Mutating a Nanobody Against a Metal-Sensitive Transcriptional Regulator

The target was a metal-sensitive transcriptional regulator from a Phycisphaerales bacterium.

Target sequence: MQSSTDQQKRTYLDDGQARSIVNALSRIEGHVGSVKRMVDERRCADELLTQIAAIKAALNRVTVKLVEGELRLCLTQCGAEDADERFAAAMRALSSMLKRS

Starting nanobody binder, numbered sequentially along its chain: QVQLQESGGGLVQAGGSLRLSCAGSGRSLSNSYMAWFRQAPGKEREFVSSISTDGDFTVYRDSVKGRFTIARDNAANAVYLQMNSLKPEDTAVYYCAAFDLLEGPTYWGQGTQVTVSS

All structures and binding effects described here were predicted by computation, and none was measured.

Trial 1. The binder received tryptophan in place of Phe99, which lay against the target's Phe87 and Met91, and proline in place of Leu101, which touched the target's Val64, Val67 and Glu68. In the model, the pair appeared to impair binding severely. No reliable complex emerged, perhaps because tryptophan crowded the site or proline constrained the CDR3 loop. The starting design remained the current lead.

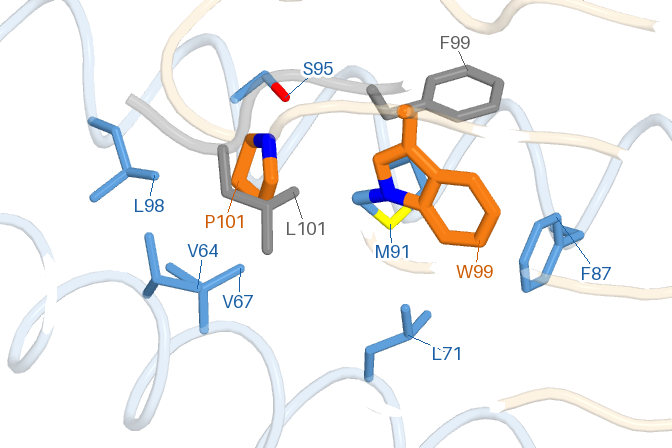
Trp99 and Pro101 near the target's Val64, Val67, Phe87 and Met91, with old side chains gray, new ones orange and target residues blue. Each close-up shows one of several predicted models, with close polar atoms joined by dashes; the description keeps to bonds found in a majority of the models.

Trial 2. Serine was put in place of Asp54, which formed a salt bridge with the target's Lys65, and threonine in place of Leu102, which rested on the target's Asn60, Thr63 and Val64. These mutations left a much weaker predicted binder, with no dependable pose. Losing either the charge pair or leucine's nonpolar surface could have been responsible.

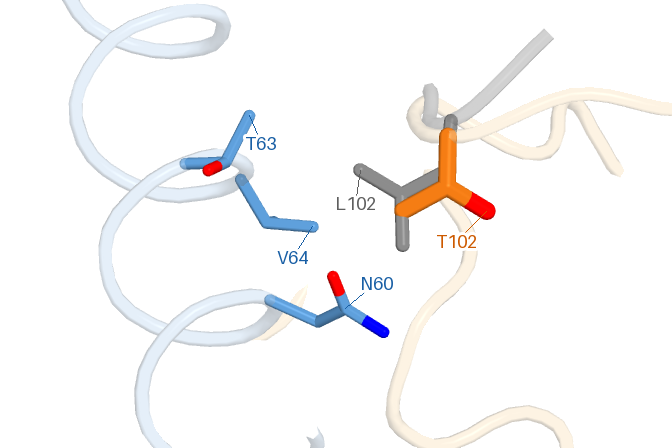
Thr102, overlaid on the earlier pose, near the target's Asn60, Thr63 and Val64.

Trial 3. This variant had arginine in place of Tyr33, alanine in place of Asp54 and phenylalanine in place of Leu101. The old residues had touched the target at Leu71, Lys65 and the Val64 patch, respectively. In comparison to the current lead, it showed a large loss of predicted affinity. Its placement was uncertain, but a charge beside the target's hydrophobic Leu71 was one plausible liability.

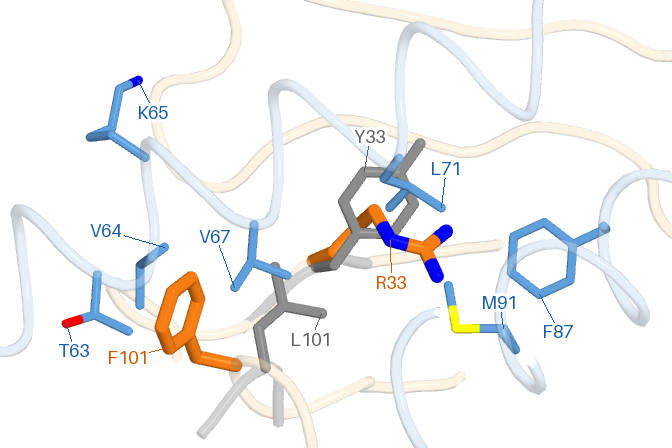
Arg33 and Phe101, overlaid on the earlier pose, near the target's Val64, Val67, Leu71 and Phe87.

Trial 4. The mutations were tyrosine in place of Ser32, asparagine in place of Gly104 and glutamine in place of Pro105, all at positions without lasting target contact. They were expected to leave the complex essentially unchanged. Asn104 gained a hydrogen bond to the target's Ser95, while the binder's Phe57 lost the target's Leu75 and Thr76, so gains and losses may have cancelled. The mutations were not kept.

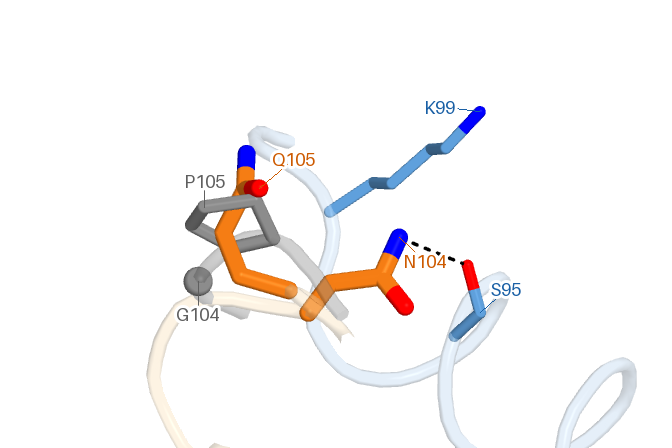
Asn104 and Gln105 with the target's Ser95 and Lys99.

Trial 5. The binder took serine in place of Phe57, valine in place of Leu101 and glycine in place of Glu103. Phe57 had covered the target's Arg72, Leu75 and Thr76, Leu101 its Val64 patch, and Glu103 its Leu98. On this prediction, the mutations would make binding weaker. The pose shifted, Ser57 made no stable contact, and Val101 reached only the target's Val64. The smaller side chains probably left too much surface uncovered.

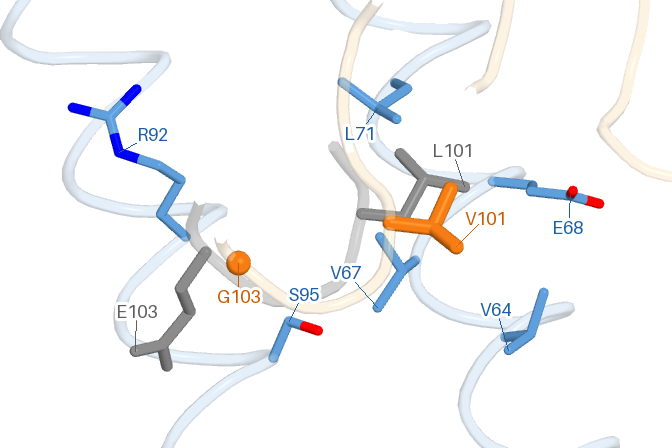
Val101 and Gly103, with the old binder overlaid on the new pose, near the target's Val64, Val67, Arg92 and Ser95.

Trial 6. Threonine went in place of Ser52, which grazed the target's Glu68, isoleucine in place of Asp54, partner of the target's Lys65, and leucine in place of Glu103, beside the target's Leu98. The combination appeared to impair modelled binding greatly, and no trustworthy pose was found. Removing Asp54 again made it a suspect, though it had never been changed alone.

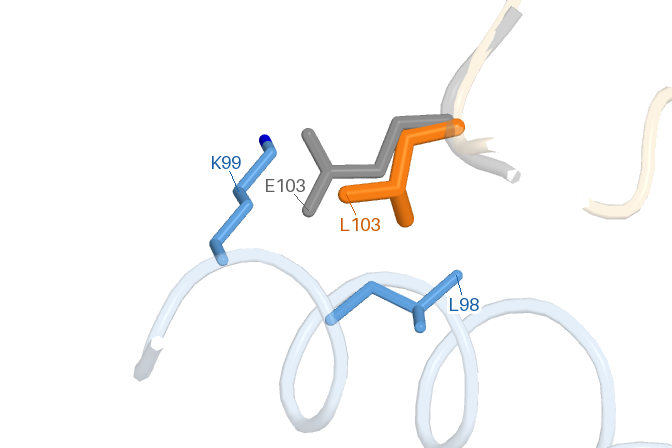
Leu103, overlaid on the earlier pose, near the target's Leu98 and Lys99.

Trial 7. Asparagine was introduced in place of Asp54, the partner of the target's Lys65, and proline in place of Phe99, which met the target's Phe87 and Met91. The pair left a far weaker predicted binder that could not be docked with confidence. Asparagine preserves aspartate's shape without its charge, so the charge may have mattered, although proline could equally have distorted CDR3.

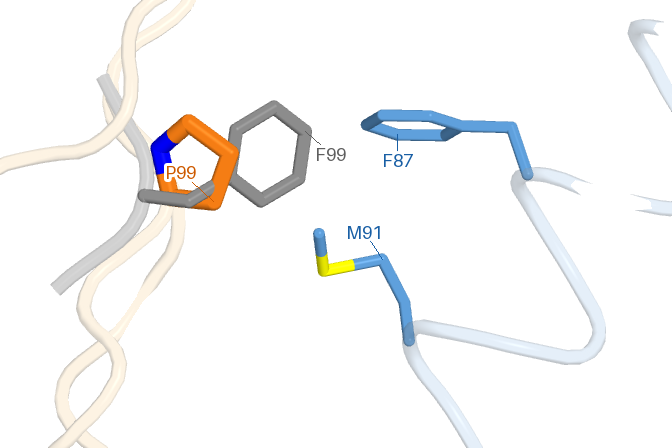
Pro99, overlaid on the earlier pose, near the target's Phe87 and Met91.

Trial 8. The binder received phenylalanine in place of Ser52, which only brushed the target's Glu68, and serine in place of Gly104, which had no regular contact. In comparison to the current lead, it showed a gain in predicted affinity. Phe52 lay across the target's Glu68, Leu71, Arg72 and Leu75, while Ser104 just reached its Leu98. The binder's Tyr33 exchanged the target's Leu71 for Met91. The ring probably filled a vacant space lined by leucines and the nonpolar stems of charged residues, though its effect was not isolated. Both mutations entered the current lead.

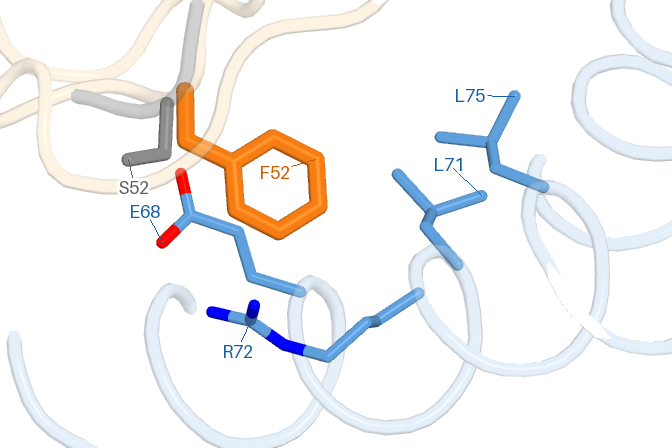
Phe52 with the target's Glu68, Leu71, Arg72 and Leu75.

Trial 9. Isoleucine was put in place of Val59, which touched the target's Leu75, and asparagine in place of Leu102, which touched its Asn60, Thr63 and Val64. The pair was expected to weaken the complex sharply, and it yielded no reliable pose. Together with the earlier threonine, this suggested that binder position 102 preferred a nonpolar side chain.

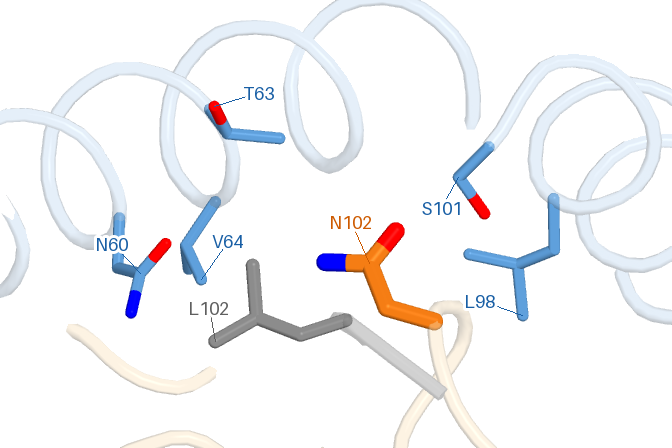
Asn102, overlaid on the earlier pose, near the target's Asn60, Thr63 and Val64.

Trial 10. This variant had valine in place of Tyr33, tryptophan in place of Asp56 and valine in place of Leu101. Tyr33 now touched the target's Phe87 and Met91, Asp56 paired with its Lys65, and Leu101 spanned its Val64, Val67, Glu68 and Leu94. On this prediction, the mutations would make binding much weaker. Trp56 met the target's Gln17, Glu68 and Arg72, but both Asp54 and position 56 of the binder lost their salt bridges. Val33 made only glancing contacts, and Val101 kept just the target's two valines. The new tryptophan contacts apparently could not offset these losses.

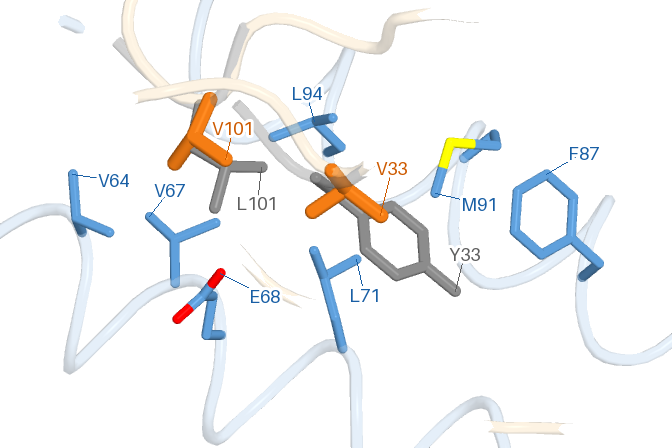
Val33 and Val101 with the target's Val64, Val67, Leu71, Phe87 and Met91.

Trial 11. Glycine went in place of Ser30, which had a backbone hydrogen bond with the target's Arg61, and tryptophan in place of Asp56, which paired with the target's Lys65. In the model, these appeared to impair binding severely, leaving the pose unresolved. Trading an acid for a bulky ring beside that lysine was a possible cause.

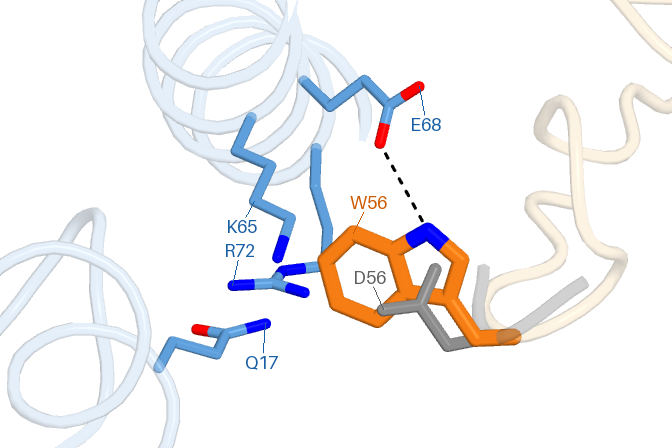
Trp56 with the target's Gln17, Lys65, Glu68 and Arg72.

Trial 12. The mutations were aspartate in place of Ser30, valine in place of Phe52 and asparagine in place of Thr53. Ser30 had bonded to the target's Arg61, Phe52 had covered its Leu71 and Leu75, and Thr53 had touched its Val64 and hydrogen-bonded to its Arg61 and Glu68. The trio left a much weaker predicted binder with no credible pose. Valine was probably too short to replace the ring, and asparagine may have disrupted the hydrogen bonds.

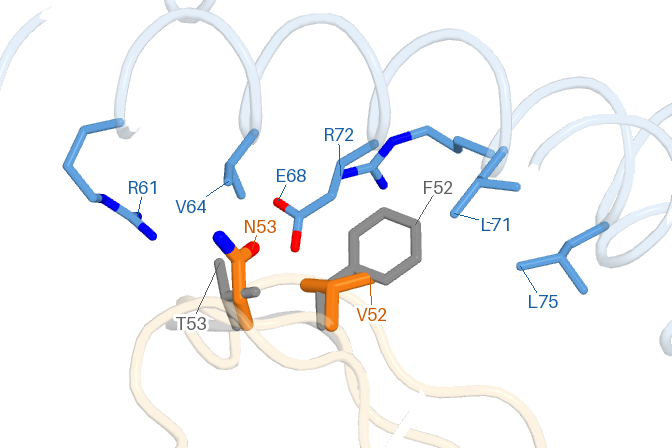
Val52 and Asn53, overlaid on the earlier pose, near the target's Arg61, Glu68, Leu71 and Leu75.

Trial 13. The binder took leucine in place of Tyr33 and valine in place of Phe99, two residues that shared the target's Phe87 and Met91, plus methionine in place of Thr106, which had no lasting contact. In comparison to the current lead, it showed a gain in predicted affinity. Leu33 and Met106 settled against the target's Phe87, Val99 against its Met91, and Ser104 against its Leu94. Three aliphatic side chains may have fitted this hydrophobic patch better than two rings. All three mutations were carried forward.

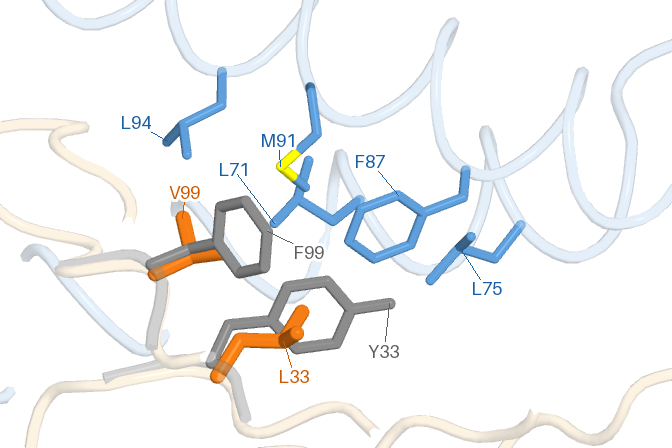
Leu33 and Val99 with the target's Leu71, Phe87, Met91 and Leu94.

Trial 14. Glycine was put in place of Ser30, the backbone partner of the target's Arg61, and lysine in place of Thr58, which made no steady contact. The pair was expected to leave the complex about as stable as before. Neither new residue engaged the target, suggesting that the hydrogen bond was dispensable and that Trp56 was the likelier problem in trial 11. The current lead was retained.

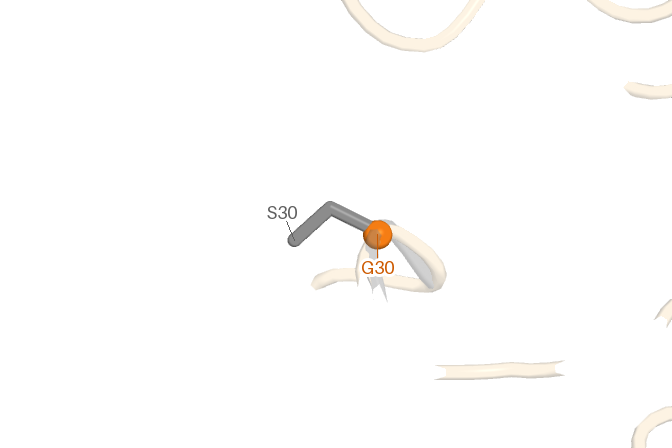
Gly30, with no target residue close enough to be drawn.

Trial 15. This variant had valine in place of Leu33, glutamine in place of Asp54 and isoleucine in place of Phe57. The old residues had contacted the target at Phe87, at Lys65, and at Arg72, Leu75 and Thr76, respectively. On this prediction, the mutations would make binding far weaker. No dependable pose remained, and lost reach, lost charge or the missing ring could each have contributed.

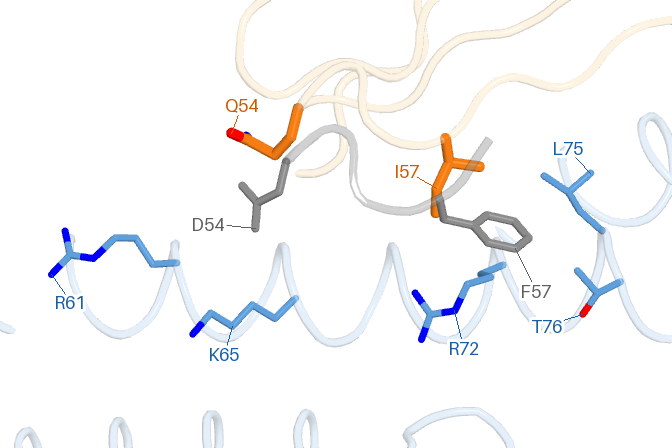
Gln54 and Ile57 with the target's Lys65, Arg72, Leu75 and Thr76.

Trial 16. The binder received glutamate in place of Thr53 and tryptophan in place of both Asp56 and Phe57. Thr53 had hydrogen-bonded to the target's Glu68, Asp56 had paired with its Lys65, and Phe57 had covered its Arg72, Leu75 and Thr76. The set appeared to impair modelled binding greatly, and the binder could not be placed reliably. Glu53 may have repelled the target's Glu68, and adjacent tryptophans may have crowded CDR2.

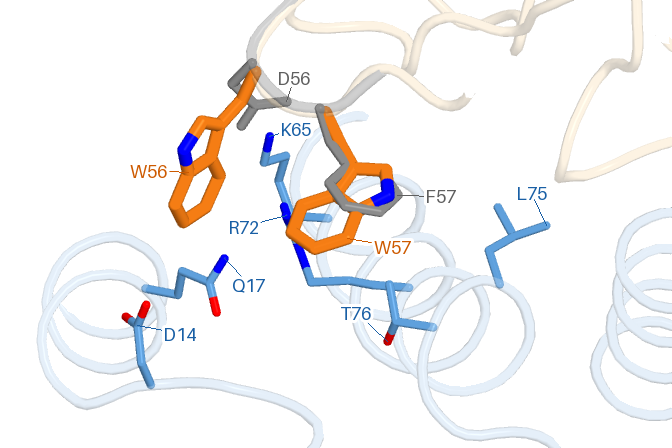
Trp56 and Trp57, overlaid on the earlier pose, near the target's Lys65, Arg72, Leu75 and Thr76.

Trial 17. Lysine went in place of Thr58, and threonine in place of both Glu103 and Pro105. Of the old residues, only Glu103 even grazed the target, at Leu98. The mutations left a stronger predicted binder. Thr103 still only skimmed that leucine, and the other two made no stable contact, so the contacts did not explain the gain. All three were kept.

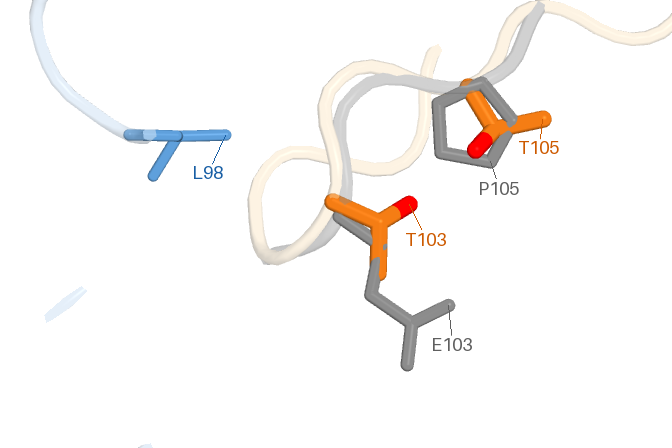
Thr103 and Thr105 with the target's Leu98.

The best design overall combined the mutations of trials 8, 13 and 17. It had a confidently modelled interface and was predicted to bind far better than the starting nanobody.

Final sequence: QVQLQESGGGLVQAGGSLRLSCAGSGRSLSNSLMAWFRQAPGKEREFVSSIFTDGDFKVYRDSVKGRFTIARDNAANAVYLQMNSLKPEDTAVYYCAAVDLLTSTMYWGQGTQVTVSS

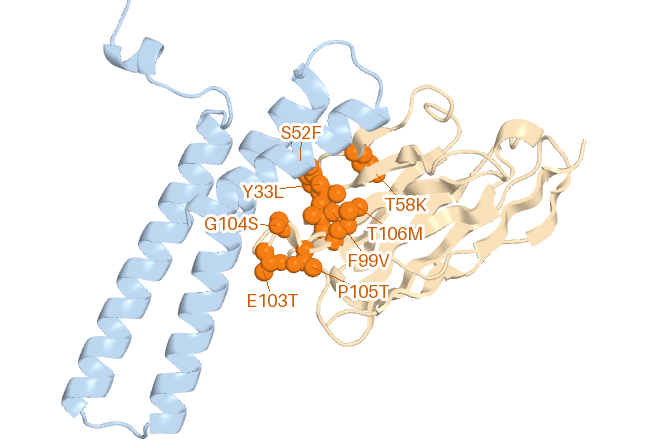
The final complex, with the target pale blue, the binder pale orange and side chains that differ from the start as orange spheres.

The predictions favored broad nonpolar coverage of the target's helices, although mutations were always tested in groups. The binder's Phe52 and Phe57 laid aromatic rings along the target from Glu68 to Thr76, supported by Val59. The binder's Leu101 and Leu102 covered the region around the target's Val64. The target's Phe87 and Met91 suited aliphatic residues at binder positions 33, 99 and 106, with the framework's Phe37 and Phe47 also meeting Phe87. Polar anchors came from the binder's Thr53, hydrogen-bonded to the target's Glu68, and the binder's Arg61, paired with the target's Asp84.

The predictions also favored keeping the binder's Asp54 and Asp56. Every variant that replaced either fared much worse, although their salt bridges to the target's Lys65 were not among the final contacts. Other changes to avoid, on the same evidence, were proline at binder position 99 or 101, valine or arginine at 33, polar residues at 102, and replacement of Thr53, Phe57 or Leu101.